# Designing a minibinder for a Pseudomonas phosphopantetheine-binding protein

The target is a phosphopantetheine-binding protein, or possibly one domain of it, from an unclassified Pseudomonas.

Target sequence: PKPELGQSRREFVAPQSELEQRLAGIWQELLKVEQVGLHDNFFELGGHSLLVVRLVSRIKTELYVEVPIQDAYLADDLGALAALVARNAGPAEHDYDAIFDALDELEAFDA

Starting binder sequence: DEKKEIVEEGIDKFEDLMEDEIEEKKDEVLEAMENGEDEEEIKEALNDFYSLLNAFKEFLDFVEELLEEEDITEDELEEALEDYIEDFLNNQ

Predicted starting complex, target first:
Amino acid sequence: PKPELGQSRREFVAPQSELEQRLAGIWQELLKVEQVGLHDNFFELGGHSLLVVRLVSRIKTELYVEVPIQDAYLADDLGALAALVARNAGPAEHDYDAIFDALDELEAFDA
Amino acid sequence: DEKKEIVEEGIDKFEDLMEDEIEEKKDEVLEAMENGEDEEEIKEALNDFYSLLNAFKEFLDFVEELLEEEDITEDELEEALEDYIEDFLNNQ
Repeated sequence: PKPELGQSRREFVAPQSELEQRLAGIWQELLKVEQVGLHDNFFELGGHSLLVVRLVSRIKTELYVEVPIQDAYLADDLGALAALVARNAGPAEHDYDAIFDALDELEAFDA
Repeated sequence: DEKKEIVEEGIDKFEDLMEDEIEEKKDEVLEAMENGEDEEEIKEALNDFYSLLNAFKEFLDFVEELLEEEDITEDELEEALEDYIEDFLNNQ
């Protein structure tokens, strides 16, 4: 049987949101791993302090979000990192989609 | 492309220079916590550790700024990275 290299013993849950999937891609490139799950820990997959800095830089250049290094360092898993990125992105980054969804729901009820 | 390769090589070089010091500062935080000593001493060790990580981030920010220059040549990029690293070593 093949050893589970870099994989947590927790049950695998694939990234769900677009943000989670993009962050997983960044992790795959930085950590040189083929698969990143929602509950995976950056350091358990082979990450280290300097890779956290590269991660924050990639998030800035690819996702246009500035995340404090201290907060990224302390994120427990991919999901926590995604939540952190979303908090630091602000409403303008994704408010068009959310606004359209909200307006559609309001129109359905105004009848 | 060639500029991306130059950048990655410079980043790897700067990372190599910082690896030992970052690990040393991380160990100092862990020792301070294990000894259960002075809360202020632990905070100081943590600040030192995060300051090193922020210094690396400042280098990466500098690299990003260089790449935004539309007219920068490969030679200018390489020289700028080497100059930054040399200044860092002289000011440690």

All structures and binding effects described here are computed predictions, not measurements.

## p.Ile11Val + p.Phe49Tyr

What happens when the binder's first helix loses a methyl group and its second gains a hydroxyl?

Prediction: Computed binding goes down sharply. In the starting design, Ile11 rests against target Arg54, and Phe49 against target Ser49 and Tyr73. The variant cannot be placed reliably on the target. A shorter side chain or a crowded hydroxyl could be responsible, but the two swaps cannot be separated. The starting design remains the parent, the best design so far.

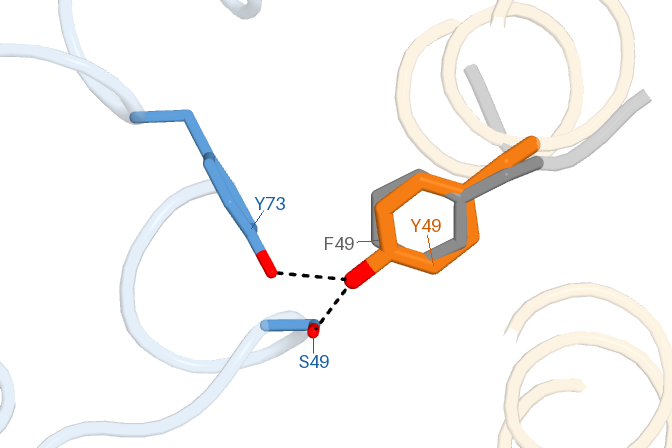
The p.Phe49Tyr swap beside target Ser49 and Tyr73, with the old side chain gray, the new one orange and target residues blue. Only one of the repeated predictions is pictured each time, with dashes for its possible hydrogen bonds; the text goes by what most predictions agree on, which may be fewer bonds.

## p.Tyr50Phe

Does the hydroxyl of binder Tyr50, in the second helix, matter?

Prediction: Affinity is predicted to rise without it. Tyr50 lies against target Gln70, whereas Phe50 also reaches Ile69 and Tyr73. The less polar ring probably settles more easily against these hydrophobic side chains. Although binder Glu19 loses its contact with target Leu50, this variant becomes the parent.

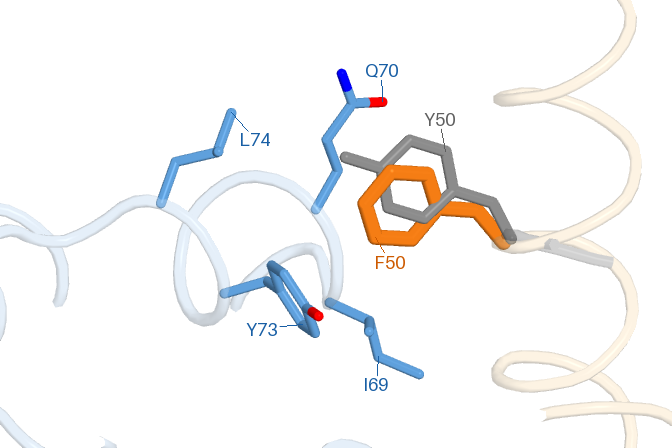
The p.Tyr50Phe swap with target Ile69, Gln70, Tyr73 and Leu74.

## p.Leu30Phe

What does an aromatic ring do at position 30 of the binder's first helix?

Prediction: The swap is predicted to be tolerated, with no real gain. Neither leucine nor phenylalanine keeps a steady contact with the target, so the added hydrophobic surface seems to go unused. The parent keeps Leu30.

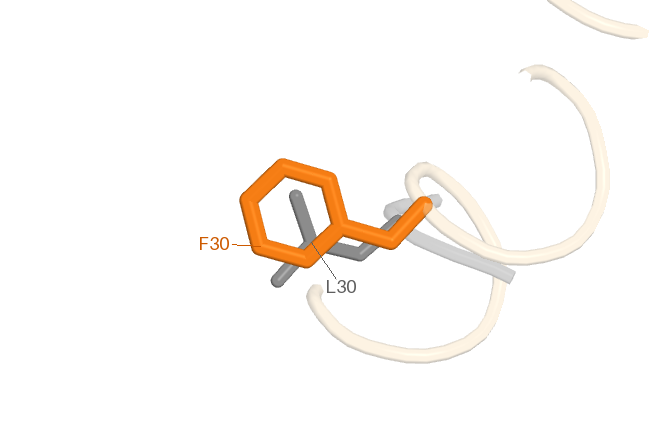
The p.Leu30Phe swap, with no target residue near enough to draw.

## p.Phe50Arg

Can arginine replace the ring at binder position 50?

Prediction: The variant scores far below the parent. Phe50 sits against target Ile69, Gln70 and Tyr73, and with Arg50 no dependable binding arrangement emerges. A flexible, charged side chain is probably a poor match for this largely hydrophobic patch. Phe50 stays.

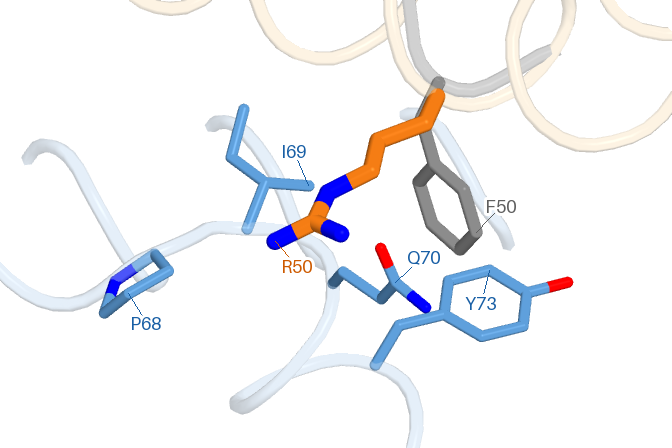
The p.Phe50Arg swap overlaid on the parent's pose, with target Pro68, Ile69, Gln70 and Tyr73.

## p.Glu15Lys

How does the binder respond to a charge reversal at position 15, in its first helix?

Prediction: Predicted affinity falls steeply. Glu15 leans on target Leu50 and forms a salt bridge with target Arg54. With lysine, the binder's placement becomes uncertain. The likely reason is that an attraction to Arg54 turns into repulsion between positive charges. Glu15 is retained.

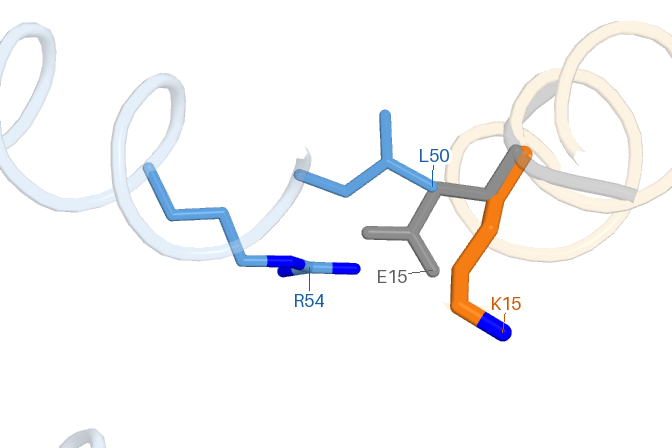
The p.Glu15Lys swap overlaid on the parent's pose, with target Leu50 and Arg54.

## p.Phe50Leu

How does an aliphatic side chain compare with an aromatic one at binder position 50?

Prediction: Computed binding goes down. The leucine still meets target Gln70 but loses the ring's contacts with Ile69 and Tyr73. Taken with the tyrosine and arginine results, this suggests a preference for a side chain that is both broad and nonpolar. The parent keeps phenylalanine.

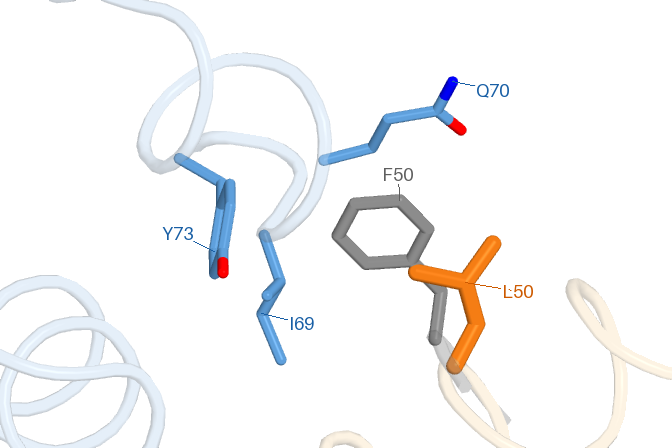
The p.Phe50Leu swap with target Ile69, Gln70 and Tyr73.

## p.Glu8Tyr + p.Leu53Val

What comes of pairing a new ring in the binder's first helix with a shorter side chain in its second?

Prediction: The pair is predicted to be very damaging. In the parent, Glu8 only grazes target Arg54, while Leu53 nestles among target Ser49, Val53, Ile69 and Tyr73. The variant finds no convincing position on the target. Valine has less reach and suits helices less well than leucine, making it a plausible cause, though Tyr8 may contribute. Neither swap is kept.

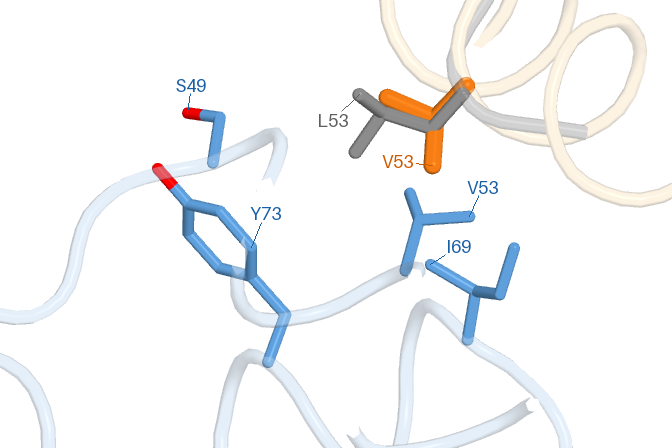
The p.Leu53Val swap overlaid on the parent's pose, with target Ser49, Val53, Ile69 and Tyr73.

## p.Ile11Leu

Are isoleucine and leucine interchangeable at binder position 11?

Prediction: The leucine variant scores below the parent. Both side chains merely brush target Arg54. Elsewhere, binder Phe49 loses contact with target Ser49, and binder Leu60 with target Ser57. Moving the side chain's branch point may subtly shift how the helices sit. Ile11 stays.

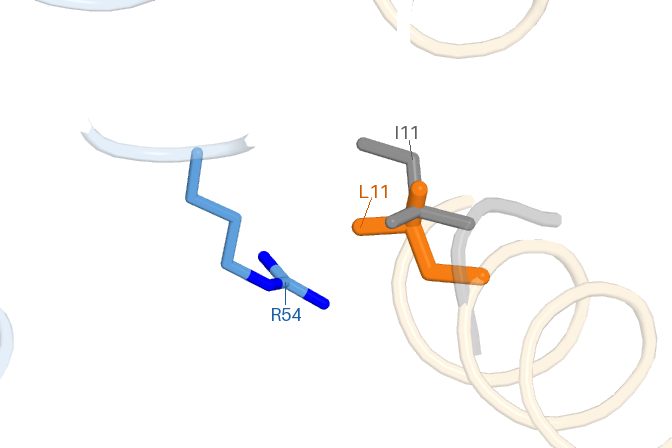
The p.Ile11Leu swap with target Arg54.

## p.Glu28Lys + p.Asn47Asp

What is the effect of changing a charge on each of these two binder helices?

Prediction: The combination is predicted to be harmless, but no improvement. Neither position has a lasting contact with the target before or after, which may explain why the charges make so little difference. The parent is unchanged.

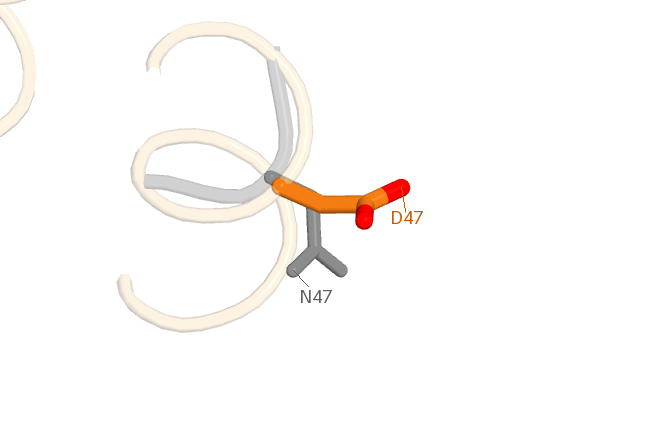
The p.Asn47Asp swap, with no target residue close enough to show.

## p.Asp12Glu + p.Phe56Ala

How does the binder fare with a longer acidic side chain in its first helix and a ring removed from its second?

Prediction: Together, the swaps are predicted to be advantageous. Asp12 forms a salt bridge with target Arg54, which Glu12 hardly reaches. Phe56 lies against target Leu50 and Val53, while Ala56 keeps only the Val53 contact.

These losses do not explain the gain. Both new residues generally favor helices, and alanine might relieve crowding, but neither swap can be credited alone. Both pass into the new parent.

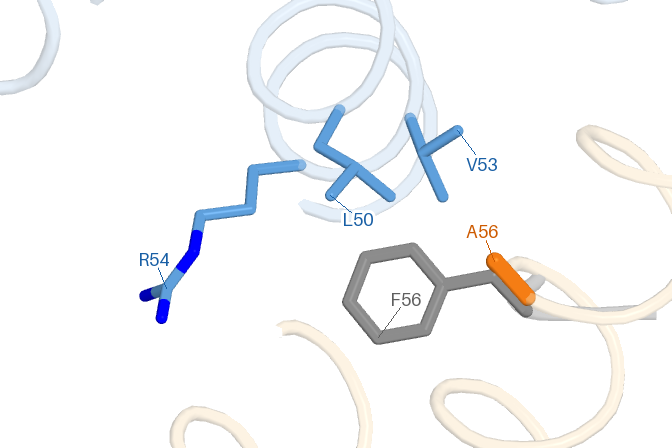
The p.Phe56Ala swap with target Leu50, Val53 and Arg54.

## p.Glu8Asp

Does the length of the acidic side chain at binder position 8 matter?

Prediction: Predicted affinity holds about level. In the current parent, Glu8 forms a salt bridge with target Arg54, while the shorter Asp8 makes no steady target contact. That bridge appears dispensable, perhaps because binder Glu15 can also pair with Arg54. The parent keeps Glu8.

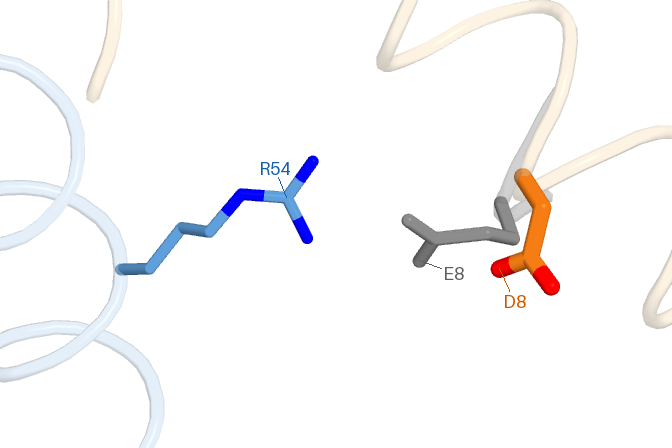
The p.Glu8Asp swap with target Arg54.

## p.Glu64Lys

What does a positive charge do at position 64 of the binder's second helix?

Prediction: The swap is predicted to be harmful. Glutamate and lysine both rest against target Thr61, so direct contacts do not account for the drop. Target Lys60, which paired with Glu64 in the starting design, may repel another lysine nearby. Glu64 is retained.

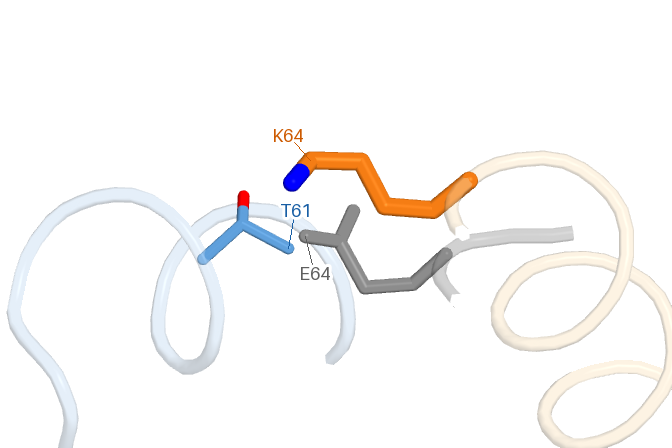
The p.Glu64Lys swap with target Thr61.

## p.Glu19Pro

How does proline fare at position 19 of the binder's first helix?

Prediction: Computed binding goes down a long way. Glu19 only skims target Leu50, whereas Pro19 presses against it, and binder Met18 gains a contact there too. Proline, however, lacks the backbone NH needed for helical hydrogen bonding, so distortion of the helix may outweigh the added contact. The swap is dropped.

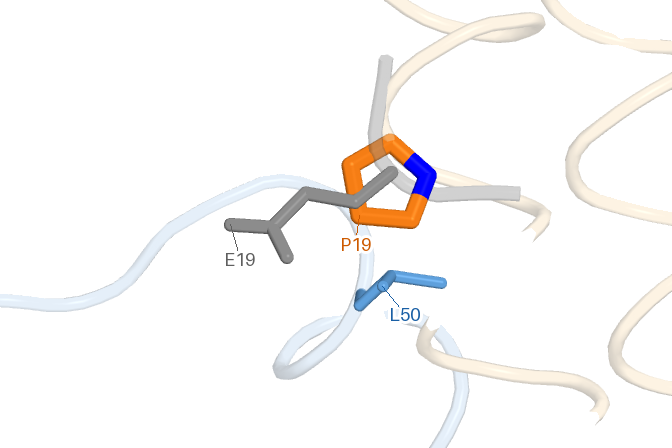
The p.Glu19Pro swap with target Leu50.

## p.Lys26Glu

What follows from turning position 26, in the binder's first helix, from basic to acidic?

Prediction: This variant scores above the parent. Lys26 makes only glancing contact with target Ser49 and Tyr73. Glu26 hydrogen-bonds to both and also lies against Tyr73. A carboxylate is a good acceptor for their hydroxyl groups, which probably explains the gain, even though binder Leu53 loses its contact with Tyr73. Glu26 is carried into the new parent.

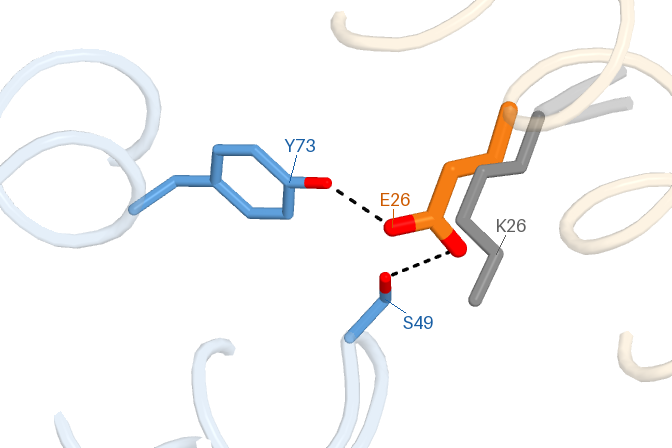
The p.Lys26Glu swap with target Ser49 and Tyr73.

## p.Asn54Gln

Does a longer amide change anything at position 54 of the binder's second helix?

Prediction: Computed binding stays about the same. Asparagine and glutamine each make only faint contact with target Ile69, so the extra methylene apparently finds nothing new to engage. Asn54 stays.

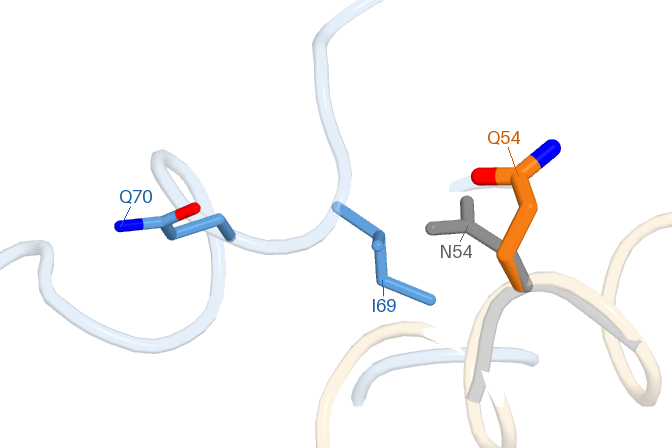
The p.Asn54Gln swap with target Ile69 and Gln70.

## p.Glu8Lys + p.Phe49Glu

What happens when the binder's first helix gains a lysine and its second trades a ring for glutamate?

Prediction: Predicted affinity falls heavily. Lys8 loses the salt bridge that Glu8 makes with target Arg54. Phe49 rests against target Ser49 and Tyr73, while Glu49 hydrogen-bonds to both and still lies against Tyr73. Binder Leu53 regains contact with Tyr73, but binder Glu26 loses its hydrogen bond to it.

Glu49 may compete with Glu26, crowding negative charges where a hydrophobic ring used to be. Losing the position 8 bridge was tolerated with aspartate, but lysine could also repel Arg54, so the cause remains unresolved. Neither swap is kept.

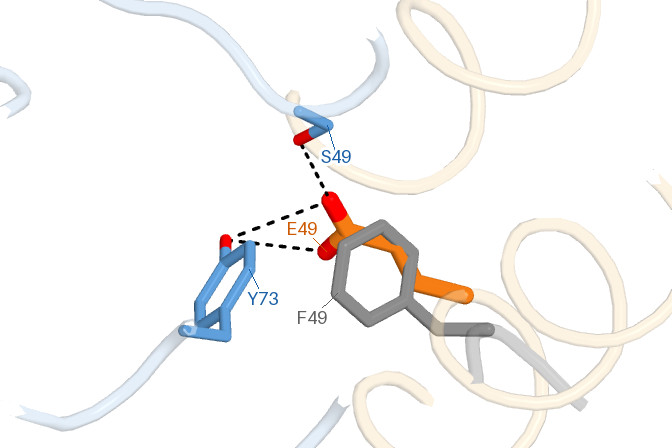
The p.Phe49Glu swap with target Ser49 and Tyr73.

## The final design

The best design carries p.Asp12Glu + p.Lys26Glu + p.Tyr50Phe + p.Phe56Ala. Its predicted binding is far better than that of the starting design, and its interface is modelled with confidence.

Final binder sequence: DEKKEIVEEGIEKFEDLMEDEIEEKEDEVLEAMENGEDEEEIKEALNDFFSLLNAAKEFLDFVEELLEEEDITEDELEEALEDYIEDFLNNQ

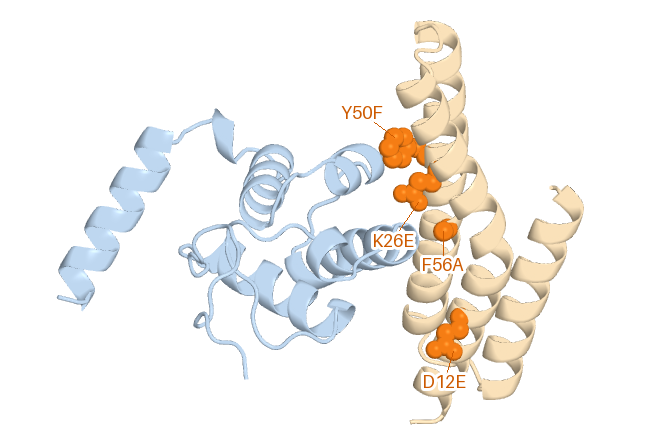
The final complex, with the target pale blue, the binder pale orange and side chains that differ from the start as orange spheres.

## What this target wants from a binder

The predictions favor a hydrophobic center on a mostly helical target surface. Binder Phe49 meets target Ser49 and Tyr73, and Phe50 meets Gln70 and Tyr73. Binder Leu53 covers target Ser49, Val53 and Ile69, supported by Ile22 against target Leu50 and Leu60 against Val53, Arg54 and Ser57. Phenylalanine is the best residue tried at position 50. Positions 49 and 53 look worth preserving, though they were changed only in pairs. Alanine suffices at 56, at least alongside Glu12.

Around that center, the predictions favor acidic side chains. Binder Glu15 pairs with target Arg54, where Glu8 adds an apparently optional bridge, and Glu26 hydrogen-bonds to target Ser49 and Tyr73. At the other end, binder Asp61 pairs with target Lys60 and Glu64 rests on Thr61, while binder Lys57 bridges to target Glu66 and lies against Val56 and Ile69.

The predictions argue against lysine at binder positions 15, 26 and 64, arginine or leucine at 50, leucine at 11 and proline at 19. They also caution against judging by contacts alone: a variant can touch more of the target and still be predicted to bind less well.